Our target is the deoxyuridine 5'-triphosphate nucleotidohydrolase of vaccinia virus: MFNMNINSPVRFVKETNRAKSPTRQSPGAAGYDLYSAYDYTIPPGERQLIKTDISMSMPKICYGRIAPRSGLSLKGIDIGGGVIDEDYRGNIGVILINNGKCTFNVNTGDRIAQLIYQRIYYPELEEVQSLDSTNRGDQGFGSTGLR

We start from this 94-residue minibinder: EKSLNLIVPVDDPELLNNPTVTVNVTADPDDPDYYIFTITITKGGKTETVKKRVLKKNIPDGVGYSTYEVELIDDEADDDIIVELSENSELVSQ

Predicted complex (target, then binder):
């Protein structure tokens, strides 16, 4: 109770001496940098699980989101999956997808993603026959009047 | 055509602004399956050197890494750069 506030630290473990501690790059940064623990080469069109050799205890009511670094995204390097459930205690892995045209090299110690801690809400779900009206209604991407 | 992208950490922010980049390639003395790319970044009298390890079989054909494009990774404070090494026909490679 008293330590359930925002002052409780997130605990993490370096699984090997190859691991590099997650860091925030600036006081305003949304995420904590994740570093590769190994060397990888990702040819165009392929994907690779990058091990960080970091495991951590996620805060309650939070989950971890592995998010891209925008510079890598510009080069066509995207993130696959990336949801770290609150109760996961294993090695945090980053799936890099090379949608670019260049072979992409990763070395131990390279900063390849960021981890964002996100608070979430677990609502009860109730099925109904119809929804209330809003100004937006059922208007969405590229389709009109879909239900 | 074929290119190789390397993440290069840069400590000094001055080196993020249109630096001069030099690349030297040598065999990895500890593992014959790898090359070591030594990347030297220079601007305004400041220099940083970074070594990148690359598996030989994954290096695109058509050696000659004397031509580079440098792009910043769009993160703040402690940005890396991406050094893109392209095929350079008929040029010397190391």
């Amino acid at each position: 109770m008293f330590n359930m506030n925002i002052n409780s630290p997130v605990r993490f473990v370096k699984e090997t001496n190859r691991a590099k501690s997650p860091t925030r790059q600036s006081p305003g940064a949304a995420g904590y940098d994740l570093y590769s623990a190994y060397d990888y080469t990702i040819p165009p069109g392929e994907r690779q699980l990058i091990k960080t050799d970091i495991s951590m205890s996620m805060p309650k009511i939070c989950y971890g989101r592995i998010a891209p670094r925008s510079g890598l995204s510009l080069k066509g390097i995207d993130i696959g999956g990336g949801v770290i459930d609150e109760d996961y205690r294993g090695n945090i892995g980053v799936i890099l997808i090379n949608n670019g045209k260049c072979t992409f090299n990763v070395n131990t110690g390279d900063r390849i993603a960021q981890l964002i801690y996100q608070r979430i809400y677990y609502p009860e779900l109730e099925e109904v026959q119809s929804l209330d009206s809003t100004n937006r209604g059922d208007q969405g991407f590229g389709s009109t009047g879909l239900r | 055509e074929k290119s190789l992208n390397l993440i290069v950490p840069v400590d000094d922010p001055e080196l993020l602004n249109n630096p001069t980049v030099t690349v030297n390639v040598t065999a990895d003395p500890d593992d014959p399956d790898y090359y070591i790319f030594t990347i030297t970044i220079t601007k305004g009298g400041k220099t940083e050197t970074v070594k990148k390890r690359v598996l030989k079989k994954n290096i695109p054909d058509g050696v000659g890494y004397s031509t580079y494009e440098v792009e910043l990774i769009d993160d703040e404070a402690d940005d890396d750069i991406i050094v893109e090494l392209s095929e350079n026909s008929e040029l010397v490679s190391q």

Let's look at the site. The binder's first strand pairs with the target's backbone at Thr103 and Asn105. Nearby, the target offers nonpolar Leu72 and Phe104, basic Arg69, Lys75 and Arg111, and acidic Asp39 and Asp110. Every structure and outcome here is computed, and nothing is measured in the lab.

## Mutant 1

We begin with isoleucine in place of Asn5, aspartate in place of Asn58, glutamate in place of Asp75 and tyrosine in place of Asp80. Asn5 rests on target Cys102 and Phe104, and Asn58 on target Thr41. Asp75 grazes target Ser70, while Asp80 forms salt bridges with target Arg69 and Arg111.

Predicted affinity is about the same, so we keep the starting design. Ile5 preserves the strand pairing and reaches target Lys75, but Tyr80 trades its salt bridges for packing against target Arg111. Gains and losses may cancel.

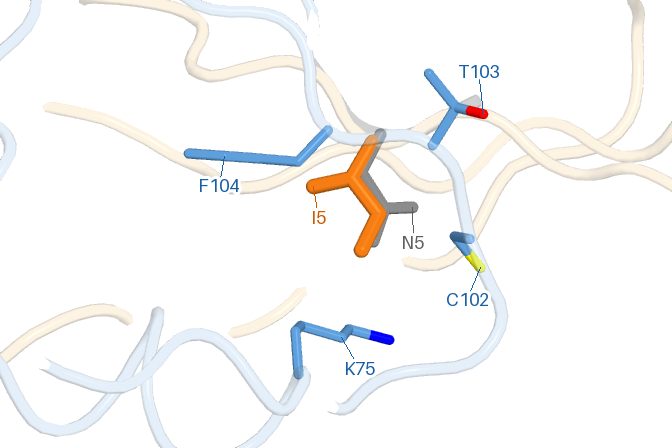
Isoleucine (orange) in place of Asn5 (gray), with target Lys75, Cys102, Thr103 and Phe104 (blue). Dashes in these pictures mark polar contacts in a single prediction; the text counts only contacts that most of the models share.

## Mutant 2

Now take the same changes at Asn5 and Asn58, with isoleucine in place of Asp80, the partner of the target's arginines.

This too is computed to be neutral, and we set it aside. Asp58 touches target Thr41 and Pro43, and Ile80 leans on target Arg111. The lost salt bridges seem dispensable in this combination.

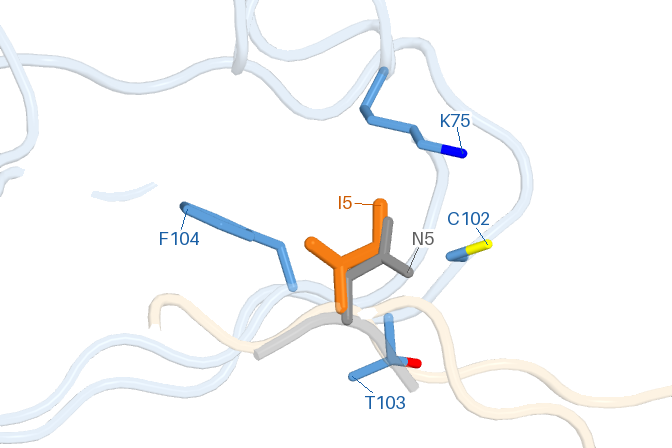
Isoleucine in place of Asn5, with target Lys75, Cys102, Thr103 and Phe104.

## Mutant 3

Here we have tyrosine in place of both Val54 and Asp80, and glutamine in place of both Asp74 and Asp75. Val54 lies against target Asn105, and Asp74 makes a backbone hydrogen bond to target Ser70. Asp75 brushes that serine, and Asp80 pairs with the arginines.

Predicted affinity decreases sharply, and the mutant is dropped. It cannot be placed reliably on the target. Tyr80 was tolerated earlier, which casts suspicion on the other changes or the combination.

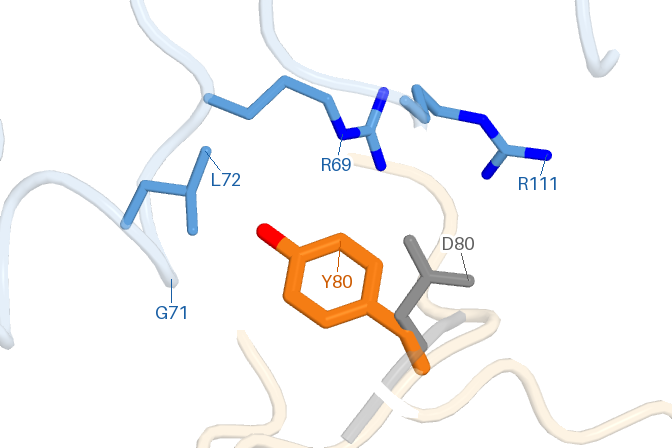
Tyrosine in place of Asp80, with target Arg69, Gly71, Leu72 and Arg111.

## Mutant 4

Consider lysine in place of both Ser3 and Ile7, with proline in place of Ile73. Ser3 pairs with target Thr103. Ile7 contacts target Leu72, Phe104 and Asp110, and Ile73 contacts target Arg69, Gly71 and Leu72.

This is a far poorer predicted binder, and we leave it behind. There is no trustworthy arrangement to inspect. Lys7 may bring charge into a largely nonpolar spot, or proline may distort the loop, but we cannot separate the changes.

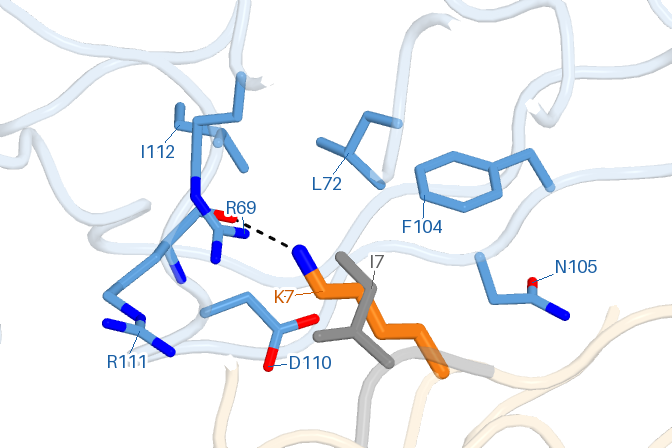
Lysine in place of Ile7, with target residues including Leu72, Phe104 and Asp110.

## Mutant 5

Next come isoleucine in place of both Asn5 and Asp80, proline in place of the binder's Leu72, and alanine in place of Asp74. We know Asn5 from the paired strand and Asp80 from the arginine bridges. Binder Leu72 skims target Gly71, and Asp74 bonds to target Ser70.

Predicted affinity hardly moves, so the starting design stays. The binder shifts, and Ile5 adds contact with target Lys75 and Ile77. Pro72 and Ala74 make no lasting contact, and Ile80 only grazes target Arg111. Extra packing along the strand may offset the losses.

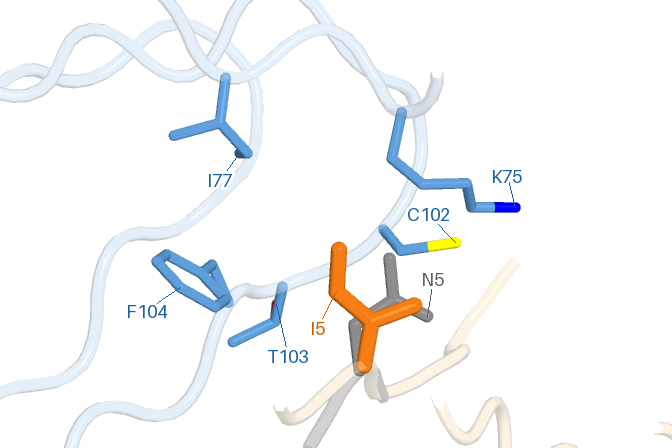
Isoleucine in place of Asn5, with target Lys75, Ile77, Cys102, Thr103 and Phe104.

## Mutant 6

Try a single change, tyrosine in place of Lys52. The lysine rests on target Asn107 and forms a salt bridge with target Asp110.

The change is computed to be strongly unfavorable and is discarded. Tyr52 still touches target Asn107 and hydrogen-bonds to Asp110, but the binder shifts, and its Arg53 loses bonds to target Asp39 and Asn105. The lysine's charge probably helps hold this strand in position.

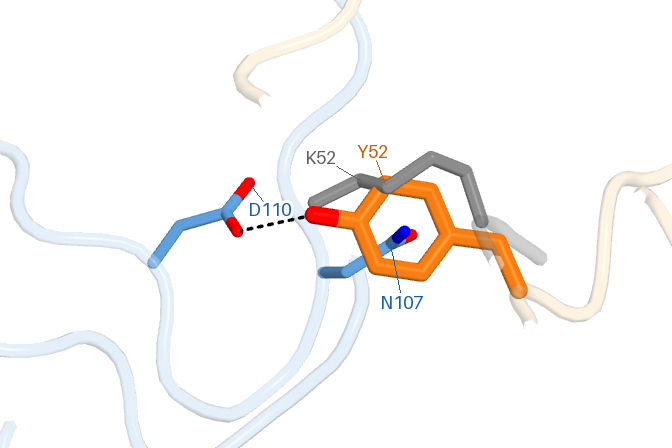
Tyrosine in place of Lys52, with target Asn107 and Asp110.

## Mutant 7

This one has lysine in place of Asn5, tyrosine in place of Ile7 and leucine in place of Asp74. Asn5 and Ile7 both touch target Phe104, while Asp74 bonds to target Ser70.

We see a large decrease in predicted affinity, with no dependable placement, and keep none of it. Tyr7 might crowd the strand, or Lys5 might repel target Lys75, though neither is tested alone.

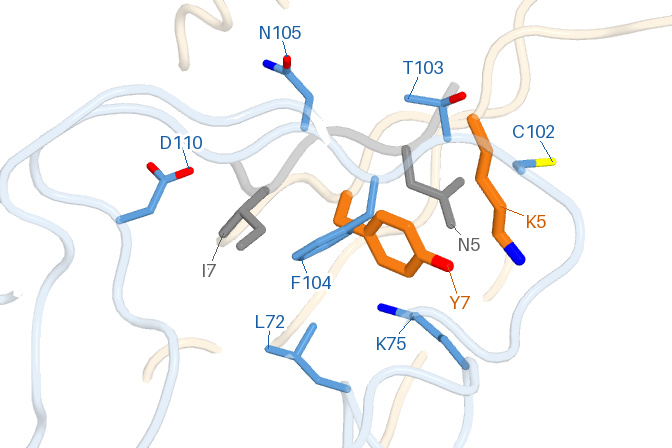
Tyrosine in place of Ile7 and lysine in place of Asn5, with target residues including Leu72, Lys75 and Phe104.

## Mutant 8

What about phenylalanine in place of the binder's Leu72, which just brushes target Gly71?

It is an equivalent predicted binder, so we stay with the starting design. The ring makes the same glancing contact, suggesting that added bulk finds little to hold here.

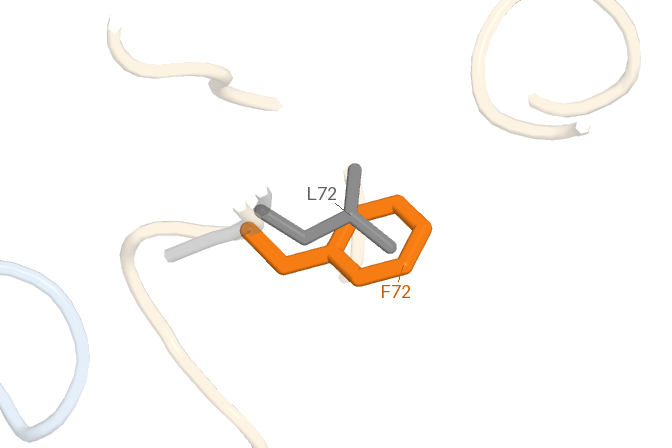
Phenylalanine in place of the binder's Leu72.

## Mutant 9

One position along, we have tyrosine in place of Ile73, which sits against target Arg69, Gly71 and Leu72.

The result is a much poorer predicted binder, and it is dropped. Its position on the target is uncertain, so contacts cannot tell us why. Perhaps the larger, more polar ring does not fit where isoleucine does.

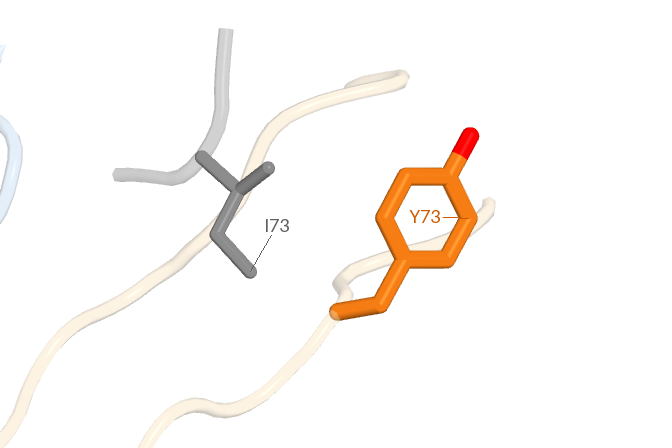
Tyrosine in place of Ile73, with the earlier binder laid onto the new pose.

## Mutant 10

Now we have leucine in place of Asn5, aspartate in place of both Asn58 and Glu71, and phenylalanine in place of Asp80. The old residues meet, in order, target Cys102 and Phe104, Thr41, Lys75, and the arginines.

The computed effect is about neutral, and nothing is carried forward. Leu5 reaches target Lys75, and Asp58 hydrogen-bonds to target Thr41. Asp71 bonds to the target's backbone at Gly71 and Leu72, while Phe80 lies on target Arg69. These contacts may balance the salt bridges given up.

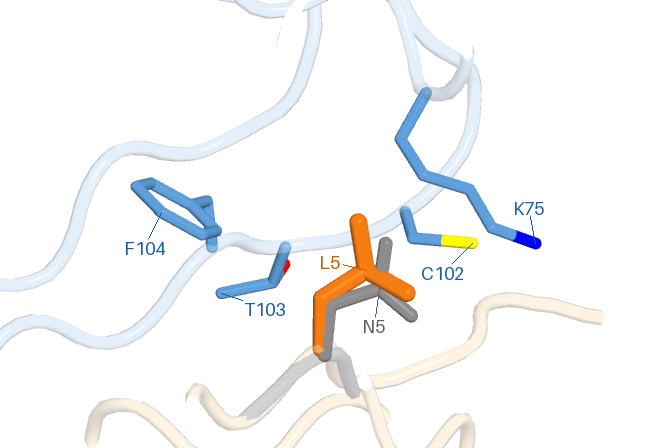
Leucine in place of Asn5, with target Lys75, Cys102, Thr103 and Phe104.

## Mutant 11

Take lysine in place of Tyr34, aspartate in place of Asn58, methionine in place of Ile59 and phenylalanine in place of the binder's Leu72. Among the old residues, only Asn58 has a firm contact, with target Thr41.

Predicted affinity increases, and this becomes the best design so far. Lys34 forms a salt bridge with target Asp39, and Asp58 hydrogen-bonds to target Thr41. Met59 and Phe72 have no lasting partner on the target. Since Asp58 and Phe72 appeared in neutral mutants, the new charge pair is a plausible cause, although it is not isolated.

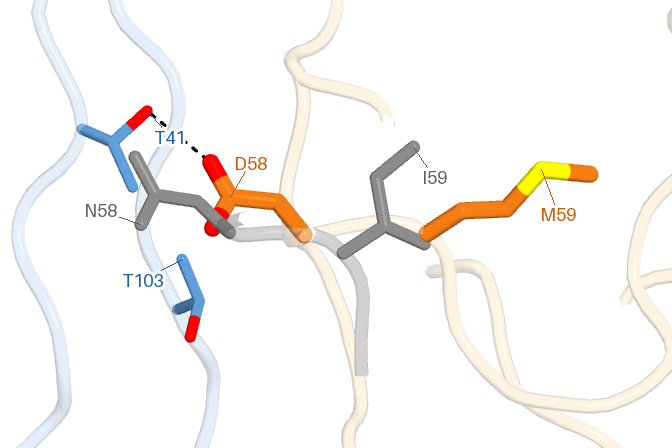
Aspartate in place of Asn58 and methionine in place of Ile59, with target Thr41 and Thr103.

## Mutant 12

On that design come leucine in place of Asn5, and serine in place of both Asn17 and Asp78. Asn5 still touches target Cys102 and Phe104, Asn17 has no regular contact, and Asp78 forms a salt bridge with target Arg69.

The set is computed to be favorable and becomes the best design so far. Leu5 adds packing against target Lys75. Ser78 hydrogen-bonds to target Arg69, which gains a salt bridge with binder Asp75. Leucine may suit its partly nonpolar surroundings, but it also appeared in a neutral mutant.

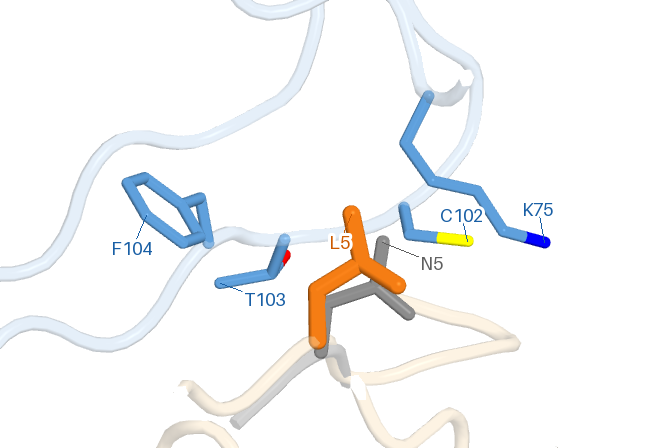
Leucine in place of Asn5, with target Lys75, Cys102, Thr103 and Phe104.

## Mutant 13

Aspartate in place of Ser78 reverses one of those changes, at the residue that hydrogen-bonds to target Arg69.

This is a better predicted binder, and we carry it forward. Asp78 now touches and hydrogen-bonds to target Gln25. Binder Asp79 gains a hydrogen bond to target Tyr35, though it nears the like charge of target Asp33. Negative charge probably suits this loop near the target's arginines, and the previous gain seems to have come despite the serine.

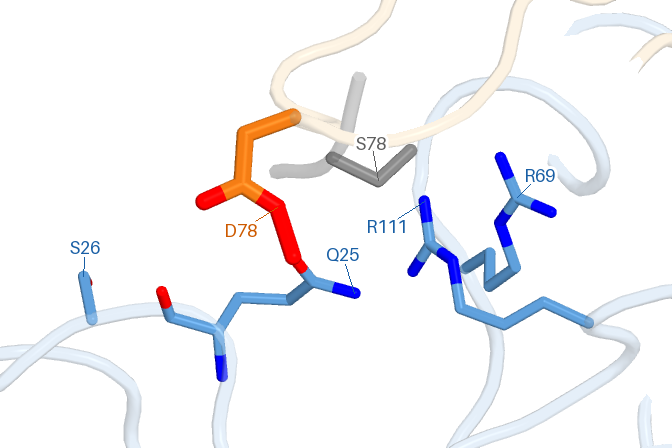
Aspartate in place of Ser78, with target Gln25, Ser26, Arg69 and Arg111.

## Mutant 14

Here we have asparagine in place of Leu5, glycine in place of Ser66 and aspartate in place of Glu71. Leu5 lies against target Lys75, Ile77 and Phe104, while the others have no persistent contact in this design.

Predicted affinity is essentially unchanged, and the best design so far stands. Asn5 keeps the backbone pairing and touches target Lys75, Cys102 and Phe104. That pairing may matter more than the choice among asparagine, leucine and isoleucine.

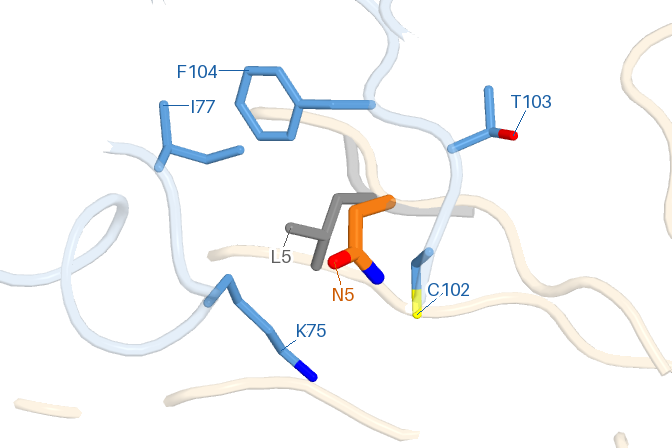
Asparagine in place of Leu5, with target Lys75, Ile77, Cys102, Thr103 and Phe104.

## What the target wants

The overall best is mutant 13, a far better predicted binder than the start, carrying Leu5, Ser17, Lys34, Asp58, Met59 and Phe72: EKSLLLIVPVDDPELLSNPTVTVNVTADPDDPDKYIFTITITKGGKTETVKKRVLKKDMPDGVGYSTYEVEFIDDEADDDIIVELSENSELVSQ

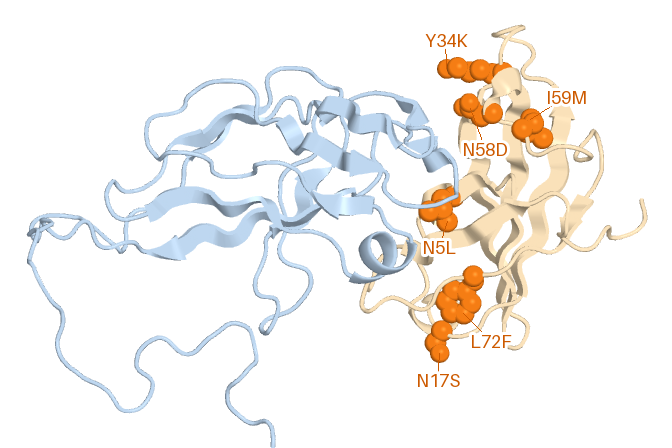
The final complex, with the target pale blue, the binder pale orange and side chains that differ from the start as orange spheres.

The predictions favor a binder whose residues 3 to 7 form a strand paired with target Thr103 and Asn105. It has a medium-sized, uncharged side chain at position 5 and isoleucine at 7, both against target Phe104.

They also favor complementary charges. Binder Lys34, Lys52 and Arg53 face target Asp39 and Asp110, with binder Asp58 hydrogen-bonding to target Thr41. Binder aspartates at 75 and 78 to 80 serve the region around target Gln25, Arg69 and Arg111, although position 80 accepts hydrophobic residues in some combinations. Binder Ile73 and Ile82 lie along the target's helix, where binder Glu84 pairs with target Lys75.

The clearest things to avoid are tyrosine in place of Lys52 or Ile73, since either alone sharply decreases predicted affinity. Lysine or tyrosine at binder position 7 also looks risky, as do lysine at 5, tyrosine at 54 and proline at 73, but that evidence comes only from combined changes.